A helical minibinder against an archaeal thioredoxin family protein

We begin with an 88-residue minibinder that rests two of its helices, the first and the fourth, against a thioredoxin family protein from Hadesarchaea archaeon. Every structure you meet here is computed, and every effect on binding is a prediction rather than a measurement.

The target sequence is: MIIIEILGTGDAKCRRVEDNCRKALEELGVKGKVVPVYDVDEMVKRKITTSPAVLINGKLVSSGSVPSIQEIKSWLRK

The starting binder is: MADLLELTRRLIDQVVDVFRRHDPGQADTIERALRRVGRGEVDPGTIRELLRPHRAHARKLEGFPEDRTTVRQMIRVLELLLEEVEAQ

Predicted complex (target, then binder):
């Protein structure tokens, strides 16, 4: 199962990333979770101050932007 | 400290927008104080004066979970800043 974490401030950009990640999982038919992490303590612990920041199975794949559904799908195929 | 100031700066517009929608009378005062903090003016008195209205606001936002999350994020950044300043 794939875990996609979205760290950030929970603004409109963060919400778009949530939607894009869910759509990417659905379009690929891949079992996974999209987990928003809008928590300051967690961001400080991981030394992430960018928003949105996207982690796939713990690996940072995007920082400070809203990746497209196609970009996310390419990361999930790896 | 630098990580907390960066988070403060990223949150200012979101938090001020929440205050403008729910408590417009305080919004300009809150914005000016937050921008001073974001520039590194981390005086404990200023932080405490900011925490009071943010905490009061969070309690009133039970029906607005996204707005409440935004305010709680700022509360936590301000708390961590205060801890850091007072440890000096």
């Amino acid at each position: 199962m794939i875990i996609i974490e979205i760290l950030g401030t929970g603004d409109a950009k963060c919400r778009r990333v949530e939607d894009n990640c869910r759509k990417a999982l659905e379009e690929l038919g891949v079992k996974g979770k999209v987990v928003p992490v809008y928590d300051v303590d967690e961001m400080v612990k991981r030394k992430i101050t960018t928003s949105p920041a996207v982690l796939i199975n713990g690996k940072l794949v995007s920082s400070g932007s809203v990746p497209s559904i196609q970009e996310i799908k390419s990361w999930l195929r790896k | 400290m630098a990580d907390l100031l960066e988070l403060t700066r990223r949150l200012i517009d979101q938090v001020v927008d929440v205050f403008r929608r729910h408590d417009p009378g305080q919004a300009d005062t809150i914005e000016r104080a937050l921008r001073r903090v974001g520039r590194g003016e981390v005086d404990p008195g200023t932080i405490r004066e900011l925490l009071r209205p943010h905490r009061a606001h969070a309690r009133k936002l039970e029906g607005f979970p996204e707005d409440r999350t935004t305010v709680r994020q700022m509360i936590r950044v301000l708390e961590l800043l205060l801890e850091e300043v007072e440890a000096q």

Along the binder's helix 1, Asp3, Glu6, Leu7 and Arg10 gather around Thr49, in a loop of the target, with Leu7 also reaching the target's Met43. Further along that helix, Leu11 and Gln14 meet another target loop, around Thr9. From helix 4, the binder's Gln73, Arg76 and Val77 converge on the target's Val40. There are also salt bridges, from binder Glu66 to target Arg15 and from binder Arg76 to target Asp41.

At each step we make a mutation in the binder and compare the result with the running best, which at first is the starting design.

Step 1. We start with E66R, in helix 4, where the binder's glutamate forms a salt bridge with the target's Arg15. The variant comes out ahead in the prediction and becomes the running best. The new Arg66 lies against Arg15, putting positive charge next to positive charge. Arginines can stack their flat ends together, but we would ordinarily expect trading a salt bridge for like charges to cost something, and the contacts do not explain the gain.

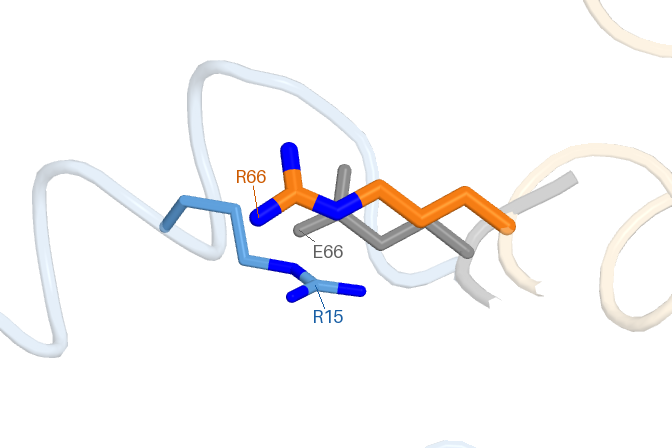
The E66R mutation beside the target's Arg15, with the old side chain in gray, the new one in orange and target residues in blue. Each close-up shows one of several predicted models, with close polar atoms joined by dashes; the description keeps to bonds found in a majority of the models.

Step 2. Next is L11W, in helix 1, where the leucine touches only the target's Thr9. By the score, this design is superior, so Trp11 joins Arg66 in the running best. The tryptophan keeps Thr9 and extends to the target's Gly8, Val40 and Met43. Its broad ring probably fills space that leucine leaves open, covering nonpolar surface between the loop and the neighboring helix. Other binder residues adjust too: Gln73 gains a hydrogen bond to the backbone of Val40 while giving up its bond to Gly8 and its contact with Thr9, and Arg66 no longer packs against Arg15.

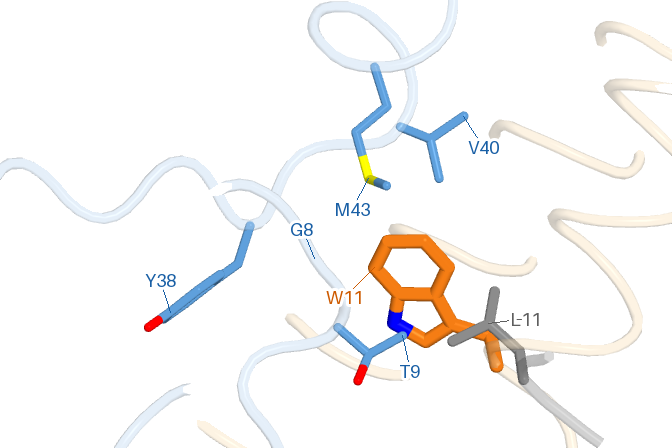
The L11W mutation with the target's Gly8, Thr9, Tyr38, Val40 and Met43.

Step 3. E6P replaces a glutamate in helix 1 that leans on the target's Thr49. The prediction puts this variant far behind, and we keep Glu6. The binder can no longer be placed on the target with confidence, so there are no new contacts to describe. Proline lacks the backbone amide hydrogen that a helix relies on, and it may distort the stretch that faces Thr49.

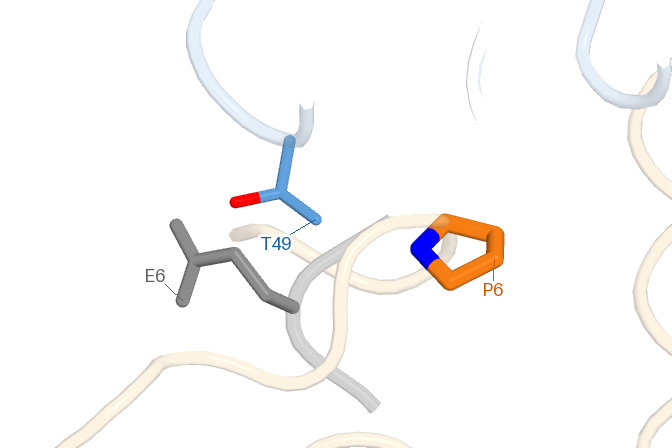
The E6P mutation near the target's Thr49, with the variant laid onto the earlier design's pose.

Step 4. Now consider Q14M. In the running best, this helix 1 glutamine lies against the target's Thr9 and Asp11 and hydrogen bonds to the backbone of both. Methionine comes out ahead in the prediction and is carried forward, along with Arg66 and Trp11. The hydrogen bonds are gone, but Met14 runs along the target's Thr9, Gly10 and Asp11. A likely reading is that a flexible, nonpolar chain fits this loop well, and that glutamine's bonds do little to repay the cost of taking its amide out of water.

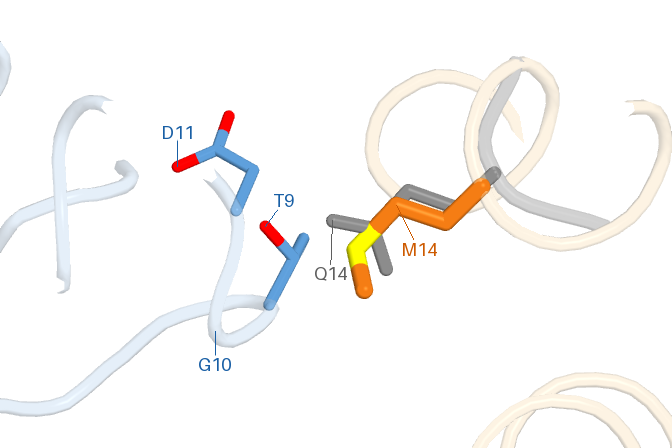
The Q14M mutation with the target's Thr9, Gly10 and Asp11.

Step 5. Back in helix 4, R76Y changes an arginine that rests on the target's Val40 and Asp41 and makes a salt bridge with the latter. The variant is far inferior by the score, and Arg76 stays. No reliable arrangement of the complex emerges. Tyrosine cannot supply the positive charge that pairs with Asp41, and its rigid ring may also be hard to fit where a flexible chain lay.

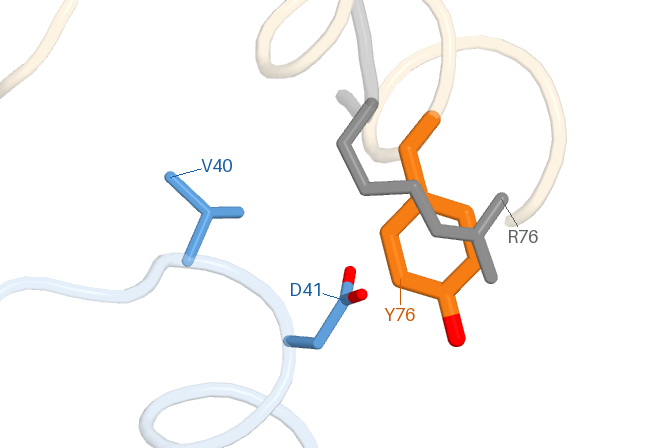
The R76Y mutation with the target's Val40 and Asp41.

Step 6. About a turn further along comes L80H, at a leucine that only grazes the target's Val40, Asp41 and Val44. The two designs are roughly level in the prediction, so the running best keeps its leucine. His80 does make a hydrogen bond to Asp41, and it settles against Val44. This position seems to be at the rim of the interface, where a new hydrogen bond may merely replace one made with water.

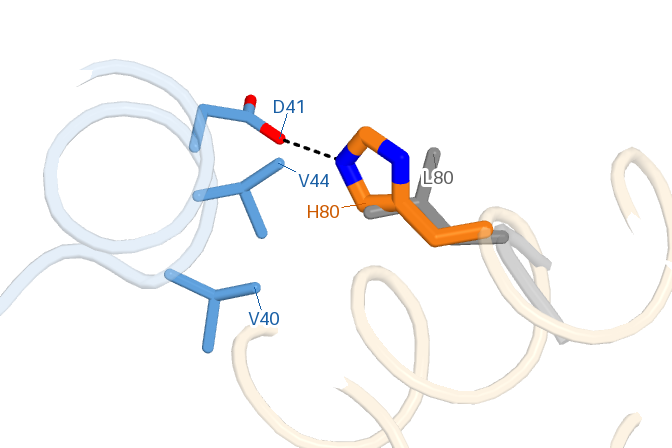
The L80H mutation with the target's Val40, Asp41 and Val44.

Step 7. R10L takes us to helix 1, where the arginine donates a hydrogen bond to the backbone of the target's Thr49. By the score there is little to choose between the two, and Arg10 is retained. Leucine gives up the hydrogen bond and instead lies across the target's Thr49, Thr50 and Ser51, while the binder's Met14 loses touch with Gly10. The gains and losses plausibly cancel, which suggests that this loop accepts either a polar or a nonpolar partner here.

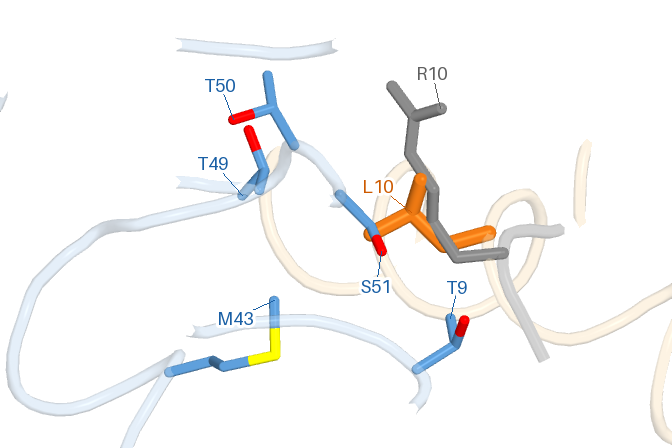
The R10L mutation with the target's Thr9, Met43, Thr49, Thr50 and Ser51.

Step 8. With Q73R we change a helix 4 glutamine that sits against the target's Asp39 and Val40 and hydrogen bonds to the Val40 backbone. This design falls far behind in the prediction and is set aside. Arg73 finds other backbone partners, the target's Thr9 and Tyr38, and touches Tyr38 and Val40. However, the bond to Val40 disappears, as does the contact between the binder's Met14 and Gly10. The longer, charged side chain may fit poorly here, and its new hydrogen bonds apparently do not make up for that.

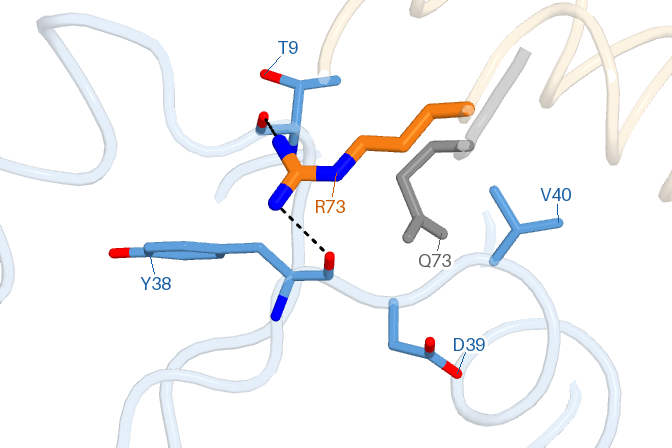
The Q73R mutation with the target's Thr9, Tyr38, Asp39 and Val40.

Step 9. L7F puts a phenylalanine in helix 1, in place of the leucine that contacts the target's Met43 and Thr49. The result is inferior by the score, and by a wide margin, so Leu7 remains. The ring keeps both partners and adds the target's Val44 and Ile48, which sounds attractive. Yet elsewhere on the same binder helix, Glu6 comes away from Thr49 and Met14 from Gly10. One possibility is that the ring is too bulky and shifts the helix out of its seat.

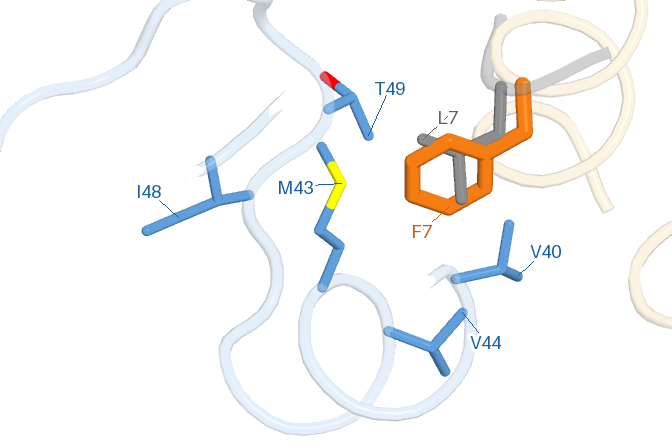
The L7F mutation with the target's Val40, Met43, Val44, Ile48 and Thr49.

Step 10. We return to the arginine that covers the target's Val40 and pairs with Asp41, this time with R76V. Valine comes out behind in the prediction and is not adopted. It still touches Val40, but all contact with Asp41 is lost. As with tyrosine, the missing salt bridge is a likely cause. The setback is smaller here, perhaps because a compact side chain is easier to accommodate than a ring.

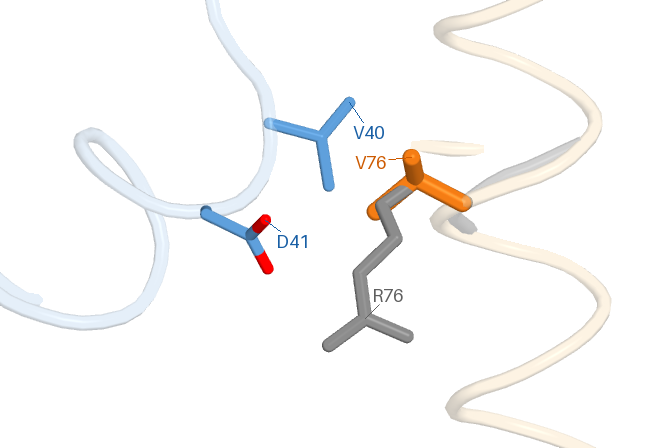
The R76V mutation with the target's Val40 and Asp41.

Step 11. Q73L swaps in a leucine for the glutamine that touches the target's Asp39 and bonds to the backbone of Val40. By the score, the variant is greatly inferior, and the running best is unchanged. The prediction offers no trustworthy placement for this binder. Leucine is close to glutamine in size but branched and nonpolar, so it could leave the target's backbone covered without a hydrogen-bonding partner.

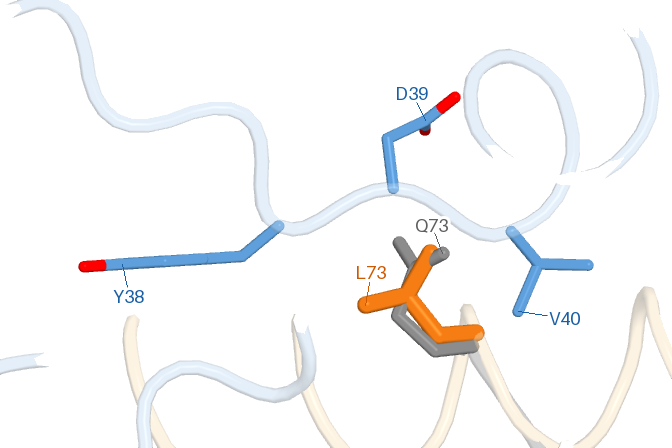
The Q73L mutation near the target's Tyr38, Asp39 and Val40, with the variant laid onto the earlier design's pose.

Step 12. In R76W, tryptophan replaces the arginine that meets the target's Val40 and Asp41. It finishes a long way behind in the prediction, so we keep the arginine. As with tyrosine, how the binder would sit is left uncertain. Tryptophan, tyrosine and valine all remove the charge and all do worse, and the aromatic rings fare worst. That pattern points to both charge and shape mattering at this position.

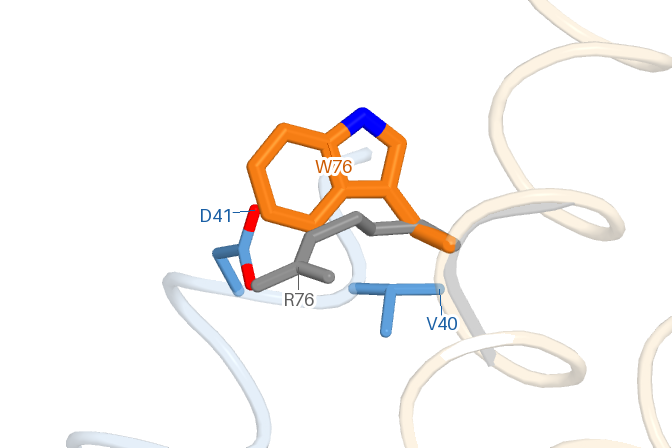
The R76W mutation with the target's Val40 and Asp41.

Step 13. Q73M offers an unbranched, nonpolar substitute for the glutamine that packs against the target's Asp39 and Val40 and bonds to the Val40 backbone. This variant proves much inferior by the score and is dropped. Met73 spreads over the target's Thr9, Tyr38, Asp39 and Val40, but the hydrogen bond is gone. The binder's helix 1 is disturbed as well: Asp3 leaves Thr49, Leu7 leaves Met43, and Arg10 trades its hydrogen bond to Thr49 for simple contact. We can infer that the glutamine helps to position the binder as a whole.

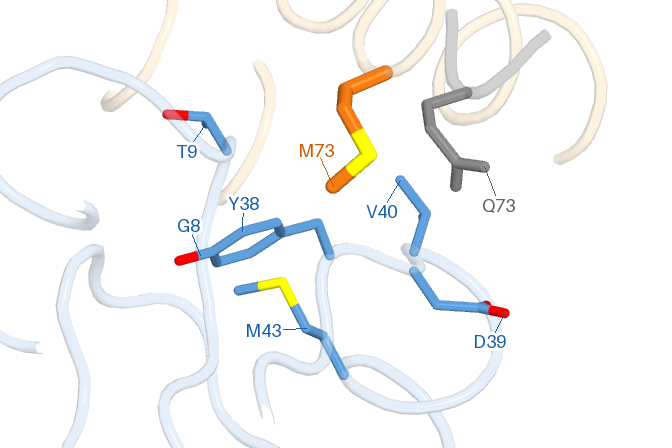
The Q73M mutation with the target's Gly8, Thr9, Tyr38, Asp39, Val40 and Met43.

Step 14. W11H exchanges one aromatic ring for another in helix 1, where tryptophan spans the target's Gly8, Thr9, Val40 and Met43. The prediction places histidine behind, and Trp11 stays. His11 reaches only Thr9, just as the original leucine did. The binder's Arg10 picks up contact with Thr49 and Thr50, but its Gln73 loses the bond to Val40. Tryptophan's advantage over both smaller residues seems to come from its size and nonpolar surface, and perhaps from helping Gln73 into place.

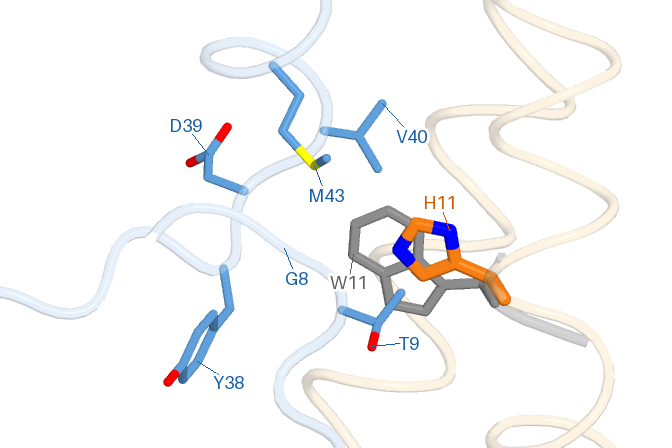
The W11H mutation with the target's Gly8, Thr9, Tyr38, Asp39, Val40 and Met43.

Step 15. L7N brings an asparagine to the spot where leucine lies against the target's Met43 and Thr49. The variant trails far behind in the prediction, and we stay with Leu7. No dependable binding arrangement is found. Asparagine is polar and a poor helix former, so it probably suits neither the binder's helix nor the greasy Met43 opposite. Taken with phenylalanine, this suggests a need for a nonpolar side chain of moderate size.

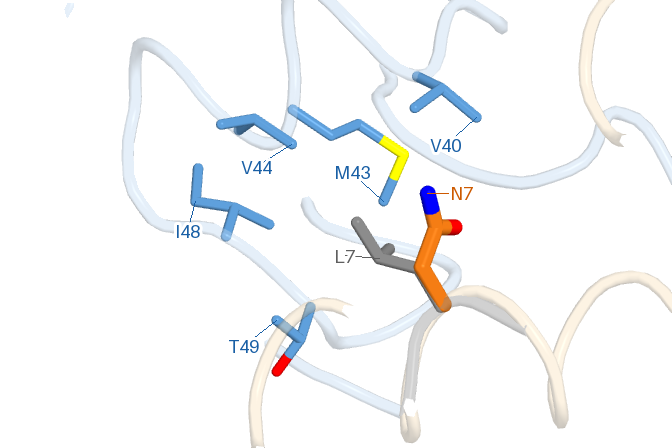
The L7N mutation near the target's Val40, Met43, Val44, Ile48 and Thr49, with the variant laid onto the earlier design's pose.

Step 16. Q73D puts a shorter, acidic residue in place of the glutamine that contacts the target's Asp39 and bonds to the Val40 backbone. It is far inferior by the score, and Gln73 is kept. Asp73 touches only Val40, with no hydrogen bond, while the binder's Trp11 loses Gly8 and its Met14 loses Gly10. Negative charge near the target's Asp39 and Asp41 may add to the penalty. What aspartate shares with arginine, leucine and methionine, though, is that none is seen to reproduce glutamine's bond to Val40.

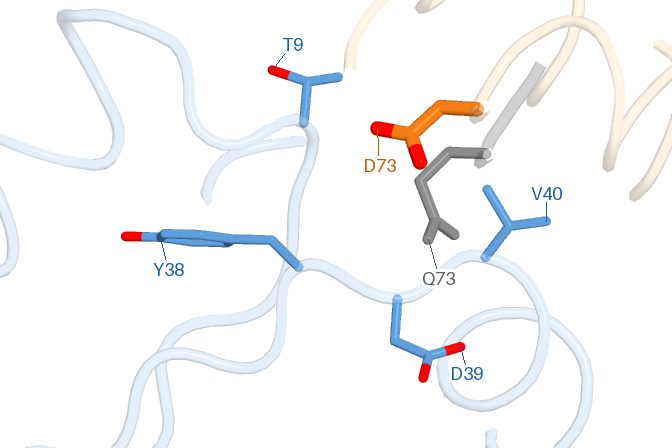
The Q73D mutation with the target's Thr9, Tyr38, Asp39 and Val40.

The best design overall is therefore E66R+L11W+Q14M. It comes out far ahead of the starting design in the prediction, and its interface is modelled with confidence.

Its sequence is: MADLLELTRRWIDMVVDVFRRHDPGQADTIERALRRVGRGEVDPGTIRELLRPHRAHARKLEGFPRDRTTVRQMIRVLELLLEEVEAQ

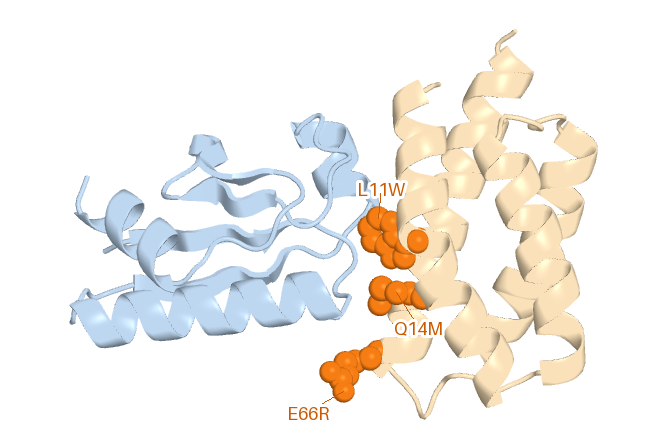
The whole final complex, with the target in pale blue, the binder in pale orange and the side chains that differ from the start as orange spheres.

So what does this target want from a binder? On helix 1, the predictions favor well-fitted nonpolar side chains. That means a large tryptophan at position 11, bridging the target's Gly8 and Thr9 to Val40 and Met43, a methionine at 14 along the Thr9 to Asp11 loop, and a medium-sized leucine at 7 against Met43 and Thr49.

On helix 4, they favor specific polar partners around the target's Val40: a neutral glutamine at 73 to bond with its backbone, and an arginine at 76 to pair with Asp41. Val77 also touches Val40, but is untested. Arginine is preferred to glutamate at 66, for reasons the contacts leave open, while positions 10 and 80 tolerate the one alternative tried at each.

The predictions argue against proline at position 6, a bulky ring or a small polar residue at 7, a smaller side chain at 11, any of the tested replacements for Gln73, and an uncharged residue at 76, especially an aromatic one. Extra contacts at a single position are not enough, since the predictions favor side chains that fit while leaving both helices seated on the target.